Editing a minibinder against an Hsp20/alpha crystallin family protein

The binder covers a broad surface on an Hsp20/alpha crystallin family protein from Thermoproteota: a hydrophobic helical face, strands that mix nonpolar and charged side chains, and long loops with exposed backbone. Every structure here is a model, and every change in binding is calculated rather than observed in an experiment.

Target sequence: MGYDEISEMLRRFRREFKELEDYIMKTLRDEVYRLYEDLASIERMFRPMWHHEGYLEPLYSVKDLGDRIVVYIDLPYAEEGSIDVKFVDNKMIIKARLKDQLSYSGWGTRFERMTFNEYRTVIDLPIVVDPNKIRIRSRKGLVEITIFK

Starting design, 66 residues: MKKERKIVRFPEFEIRGKDRNGEPIDAVILVAFDEDGEPFYAGRAENPKSKELARKVAKILIKKLR

Here is the predicted structure of the unmutated complex.
């Protein structure tokens, strides 16, 4: 592989990700940009940040609706019977097993491979949770937790 | 033993910025598709606002890349 071929491959990668970055920024503009006024970049990482602890962190949203707090937790590929939700003071602790072991090789980690078997995270809540005032709903990769104040 | 499933598309993204009050936004997102085209995504962030943004970005990426 000559220098010209490597250079062309790098230009293709850069162009593709720039277009994706522009699309994300344009799409976010009207919905969320004022919360993220100085969102300077969305860029690929060449070093995975997840392998050092052997678990994945789920994405989630916390919404305060005044009389209640609703937490949406995305758990794609989670085994539904394995979803464990615990509360300690103002913290929500989520654990779940993946249905299958996932393997991932990042482009920046050339020959390194990461494998994952579970989700784990701790979510800080703005209130101390009363365990008698909780509703949990789950379906196909999504957990919705309502905490009444 | 559990079956191993390969992630076949798209690596991690890093999000950096600041909110309206100058507080940092920092998150890492994985958005990928398995062999059957089903989306997989996860992310790490230091605070609730960064996690919220990461979730929104992941859903946008899924729509764009599908």

Each mutant is built on the working design, the best so far. Edited positions always belong to the binder.

Mutant 1 has I to H at position 15 and I to L at position 29. I15 rests on target I42, while I29 has no lasting contact. Predicted affinity falls sharply, and the binder cannot be placed reliably. Polar histidine may suit the hydrophobic contact poorly, though either edit could be responsible.

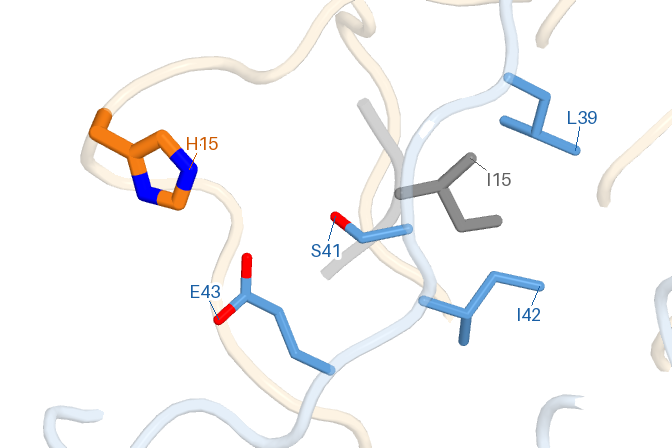
I to H at position 15, overlaid on the earlier pose, with the old side chain gray, the new one orange and target L39, S41, I42 and E43 blue. The close-ups each come from a single predicted structure, whose polar contacts are dashed; the text counts only contacts that most of the models share.

Mutant 2 carries K to R at position 2 and G to N at position 43. K2 touches target L98 and D100 near positive R97, and G43 pairs its backbone with target E57. The mutant underperforms in silico, with no dependable pose. The paired strand may lack room for a side chain at position 43.

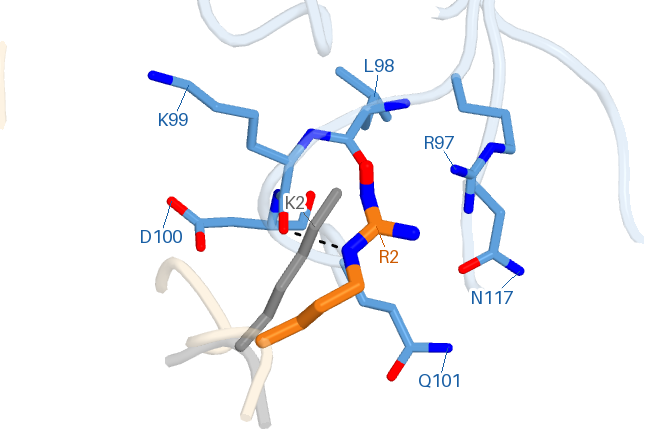
K to R at position 2, near target R97, L98 and D100.

Mutant 3 combines I to S at position 15 with R to Y at position 55. I15 meets target I42, while helical R55 lies against target L59 and Y60, hydrogen-bonds to S61 and forms a salt bridge with D74. Predicted binding is greatly reduced. No clear pose emerges, plausibly because a hydrophobic contact and a charge pair go together.

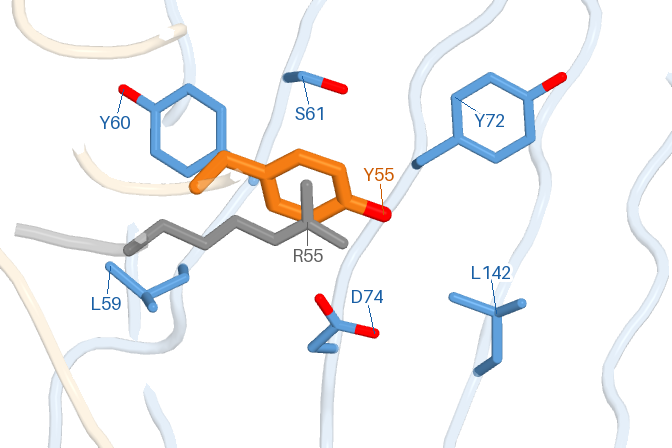
R to Y at position 55, near target L59, Y60, S61 and D74.

Mutant 4 has F to K at position 13 and K to W at position 51. F13 sits among target F17, L20 and I42, and K51 pairs with target E57 beside L59 and Y60. The modelled interaction gets much weaker, and the placement is uncertain. Putting a charge into a hydrophobic patch is a likely cost, and tryptophan's bulk may add to it.

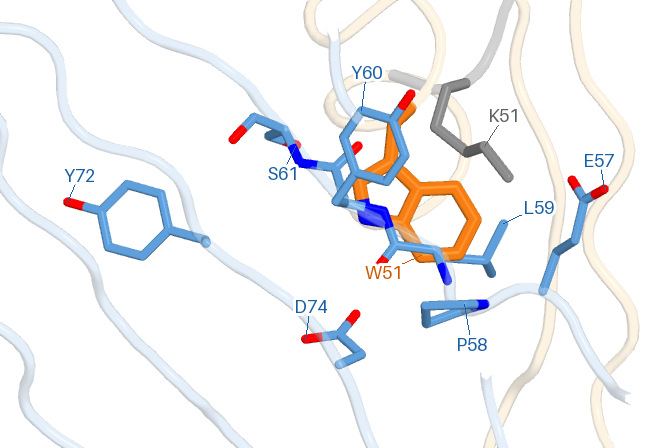
K to W at position 51, overlaid on the earlier pose near target E57, L59 and Y60.

Mutant 5 brings D to L at position 26 and V to K at position 28, on one strand. D26 has no steady partner, and V28 touches target M49. Predicted affinity rises sharply, making this the working design. L26 still lacks a partner, while K28 keeps the contact with target M49 despite nearby target R44. The binder shifts, and its R16 gains a backbone bond to target Y36 and a salt bridge with target E37. The shift may matter, since the local contacts do not explain the gain.

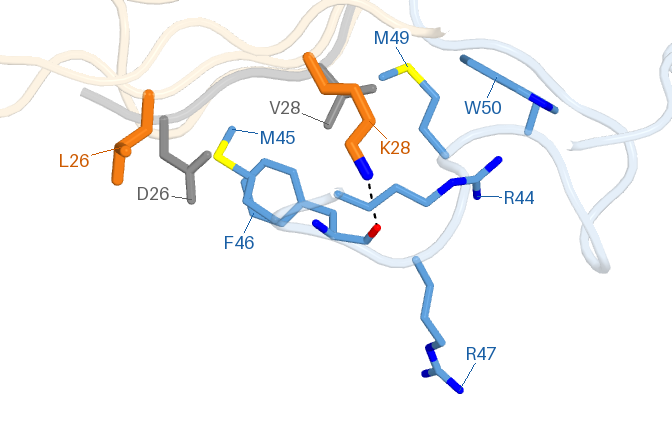
V to K at position 28 and D to L at position 26, near target R44, M45 and M49.

Mutant 6 has K to S at position 2 and K to V at position 28. K2 pairs with target E79 and lies along target L98 to D100, while K28 touches target M49. It underperforms badly in silico and has no reliable pose. Losing either lysine could be the cause.

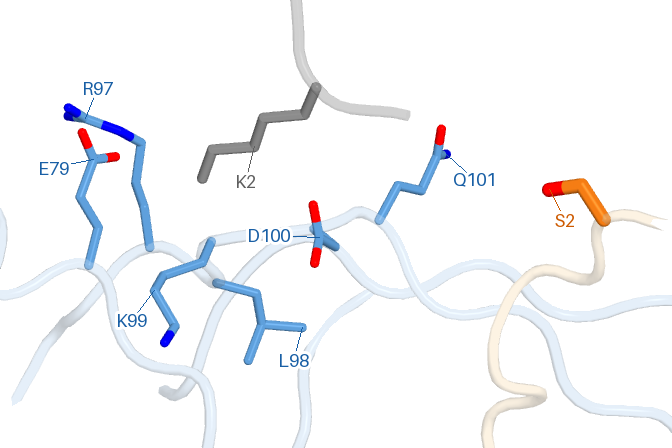
K to S at position 2, overlaid on the earlier pose near target E79, L98 and D100.

Mutant 7 carries K to E at position 6 and K to M at position 51. K6 only grazes target S103, and K51 contacts target E57 through Y60, with a salt bridge to E57. Predicted binding is improved, and both edits join the working design. E6 pairs with target R113, while M51 gives up the polar bonds but stays against target L59 and Y60. Both fit their surroundings chemically, so either may help.

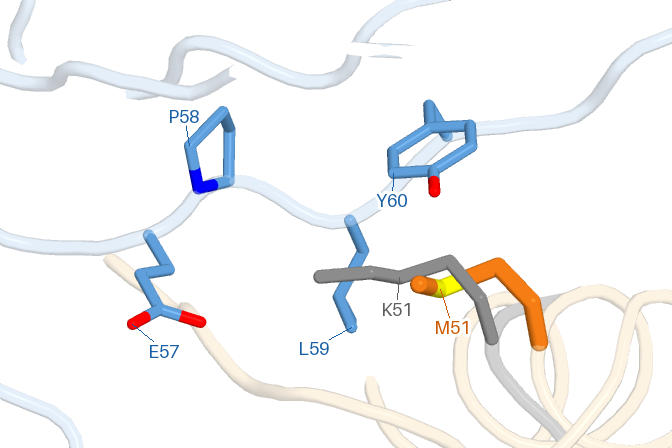
K to M at position 51, near target E57, P58, L59 and Y60.

Mutant 8 combines I to W at position 7 with R to I at position 16. I7 nestles among target L102, S103, Y104 and F116, and R16 touches target Y36. The modelled interaction gets far weaker. In a shifted pose, W7 retains only target S103, and I16 meets target I42. Tryptophan may be too large for the space isoleucine fills.

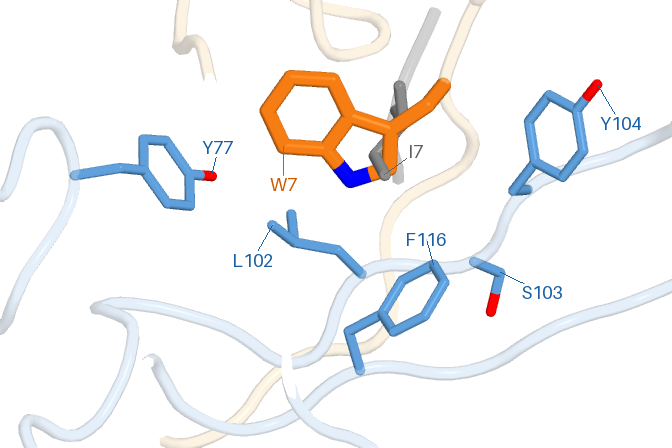
I to W at position 7, near target L102, S103, Y104 and F116.

Mutant 9 has K to V at position 28 and R to L at position 55. K28 touches target M49, and R55 bonds to target S61 and D74. Predicted affinity falls steeply, leaving no trustworthy pose. Leucine cannot make arginine's polar bonds, though the edit at position 28 may also contribute.

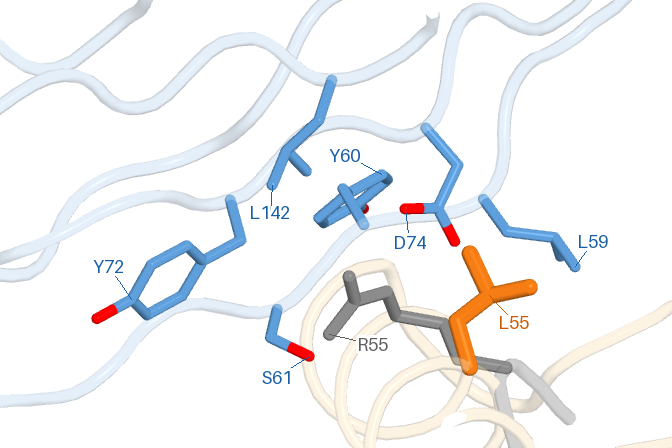
R to L at position 55, overlaid on the earlier pose near target L59, S61 and D74.

Mutant 10 brings E to T at position 38 and F to Y at position 40. E38 touches target Y77 and pairs with K99, while F40 sits against target L56, P76 and L102. Predicted binding is essentially unchanged, and the working design stays. T38 just brushes target Y77, and Y40 meets target Y77, L98 and L102. The aromatic swap appears tolerated and the salt bridge dispensable, unless the effects cancel.

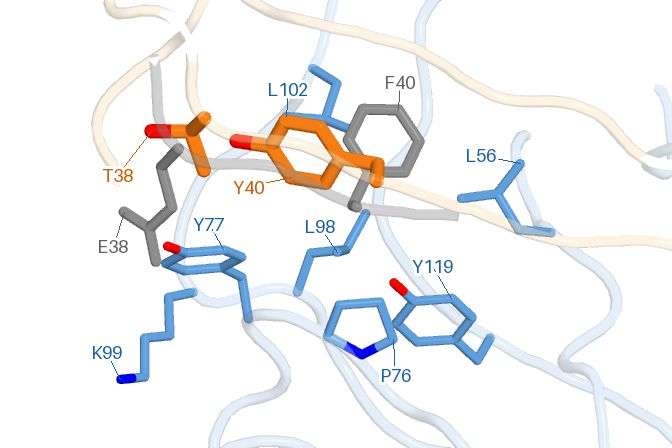
F to Y at position 40 and E to T at position 38, near target Y77, K99 and L102.

Mutant 11 carries K to V at position 28 and F to A at position 40. K28 contacts target M49, and F40 contacts target L56, P76 and L102. It underperforms by a wide margin in silico, without a settled pose. Alanine probably leaves a hydrophobic gap, but this loss shares valine 28 with mutants 6 and 9.

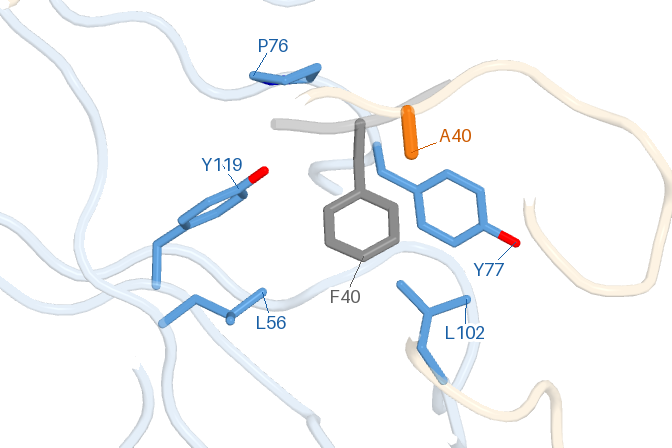
F to A at position 40, overlaid on the earlier pose near target L56, P76 and L102.

Mutant 12 has D to W at position 34 and E to Y at position 52. D34 hydrogen-bonds to target Y77, and E52 bonds to target S61 and K63. Predicted binding is much reduced, and the pose is unresolved. Bulky aromatics probably cannot reproduce what these two acids do.

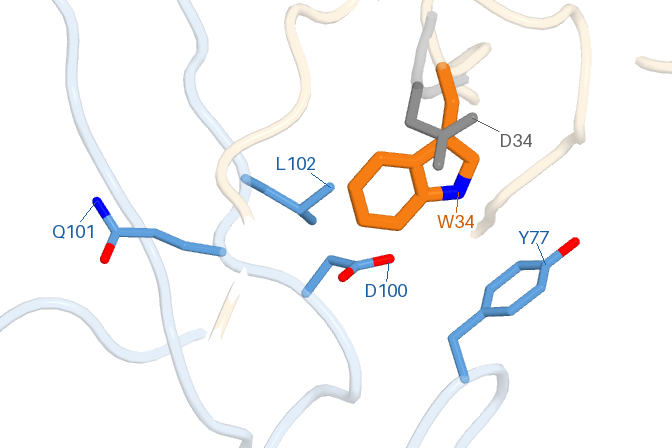
D to W at position 34, near target Y77, D100 and L102.

Mutant 13 combines F to L at position 13 with F to Y at position 40. F13 rests on target F17, and F40 on target L56, P76 and L102. The modelled interaction gets weaker. L13 only skims target I24, while Y40 contacts target Y77 and L102. Because mutant 10 tolerates Y40, the lost ring at position 13 is the likelier cause.

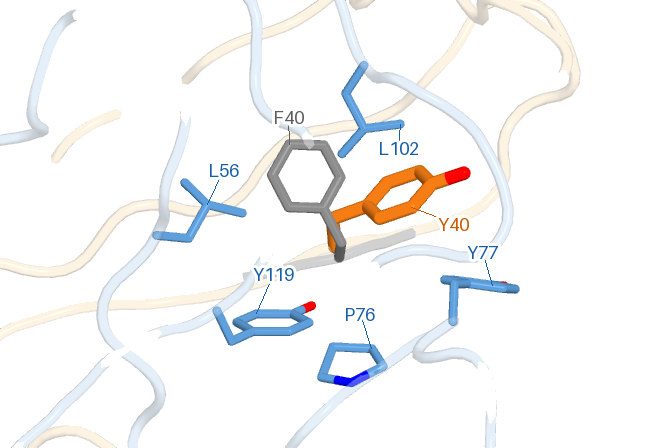
F to Y at position 40, near target L56, P76, Y77 and L102.

Mutant 14 has E to Q at position 12 and R to K at position 44. Both old residues touch target M49, and binder R44 also bonds to the backbone of target P48 and M49 and pairs with target E57. Predicted affinity falls heavily, with no convincing placement. Lysine keeps the charge but may be unable to match arginine's spread of hydrogen bonds.

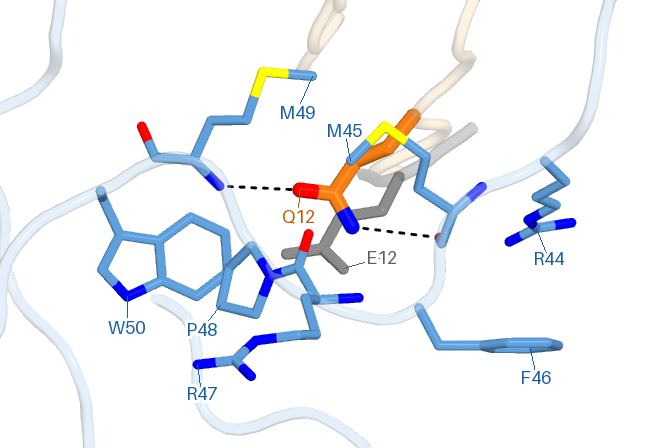
E to Q at position 12, near target M45, P48 and M49.

Mutant 15 carries F to L at position 10 and E to S at position 52. F10 grazes target Y104, and E52 bonds to target S61 and K63. Predicted binding is strongly reduced. Neither new residue holds a contact. Serine is short and uncharged, so the missing polar bonds are a plausible reason.

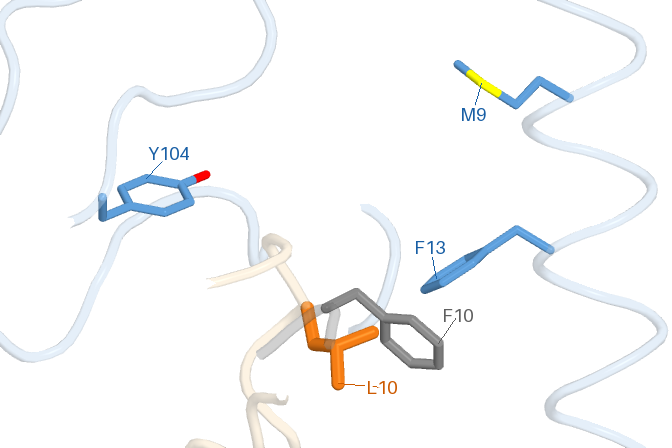
F to L at position 10, near target M9, F13 and Y104.

Mutant 16 brings R to L at position 5 and P to I at position 11. R5 touches target D100 and pairs its backbone with target Q101 and S103, while P11 has no persistent partner. It underperforms in silico. L5 keeps those contacts and adds target L102, and I11 brushes target F17. These contacts do not explain the loss, though proline may help shape the binder's loop.

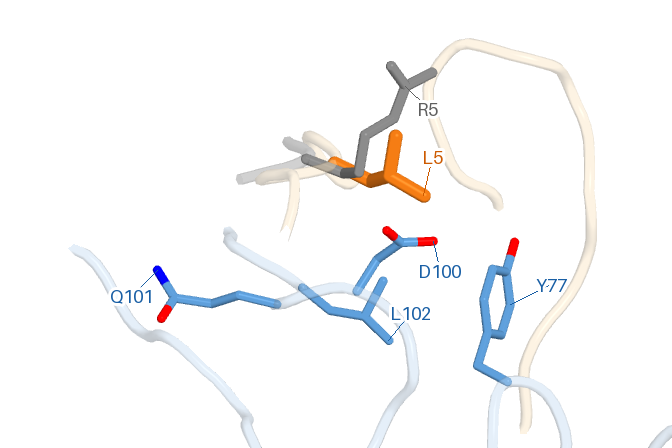
R to L at position 5, near target D100, Q101 and L102.

Mutant 17 has R to K at position 5 and F to A at position 10. R5 contacts target D100, Q101 and S103, and F10 scarcely reaches target Y104. It outperforms the working design in silico and replaces it. K5 preserves the contacts, A10 settles against target Y104, and binder L30 gains target M49. A smaller side chain may let the loop sit closer, but neither edit is tested alone.

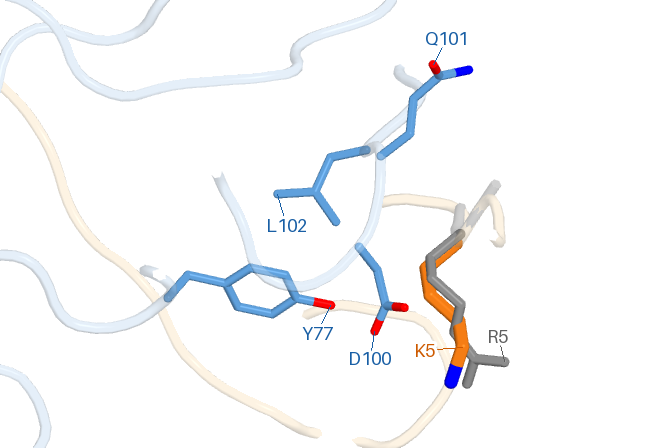
R to K at position 5, near target D100, Q101 and L102.

Mutant 18 combines F to L at position 40 with R to K at position 44. F40 touches target L56, P76, Y77 and L102, while binder R44 bonds to the backbone of target R47 and P48 and pairs with target E57. The modelled interaction gets much weaker. L40 loses target L56 and P76, and K44 keeps the salt bridge but not the backbone bonds. Together with mutant 14, this suggests that charge alone is insufficient at position 44.

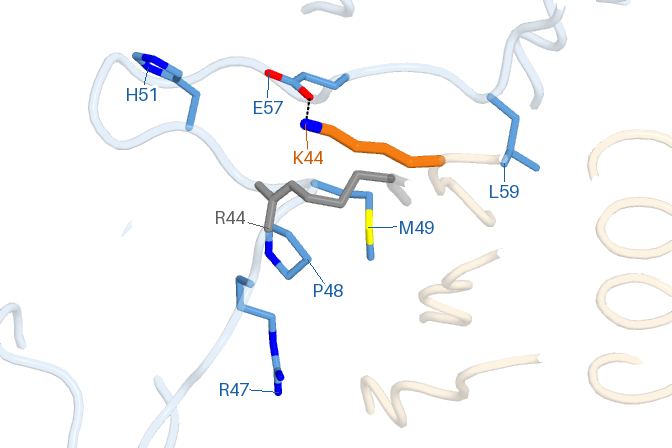
R to K at position 44, near target R47, P48, M49 and E57.

The best design overall is mutant 17, with predicted binding far better than at the start. It carries R to K at position 5, K to E at position 6, F to A at position 10, D to L at position 26, V to K at position 28 and K to M at position 51. In its confidently modelled interface, L26 reaches target M45.

Final design: MKKEKEIVRAPEFEIRGKDRNGEPILAKILVAFDEDGEPFYAGRAENPKSMELARKVAKILIKKLR

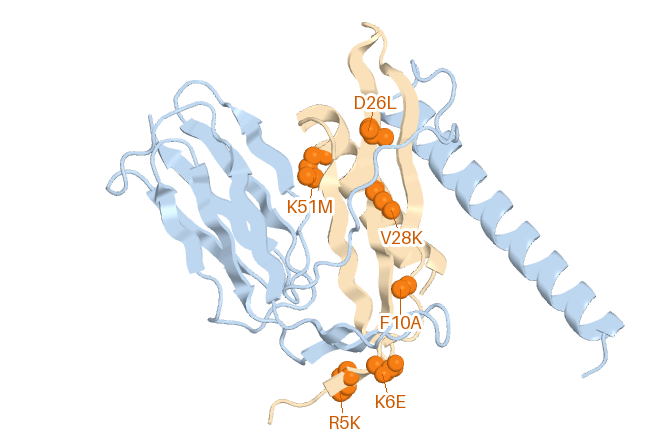
The final complex, with the target pale blue, the binder pale orange and side chains that differ from the start as orange spheres.

The predictions favor a binder that pairs its backbone with target Q101, S103 and E57 and covers the nonpolar patches closely. That means isoleucine at binder position 7, aromatic rings at 13 and 40, methionine at 51, and a hydrophobic helix face at 53, 57, 60 and 61 against target L20, I24 and L28. They also favor particular polar partners: arginine at 44 for target E57 and nearby backbone, arginine at 55 for target D74, glutamate at 52 for target S61 and K63, and glutamate at 6 for target R113. Alanine at 10, leucine at 26 and lysine at 28 accompany predicted gains. Since the edits come in pairs, each preference is an inference, but the models argue against polar residues at 13 or 15, extra bulk at 7, 34 or 43, small side chains at 40, a return to valine at 28, and replacing the charged residues at 44, 52 or 55.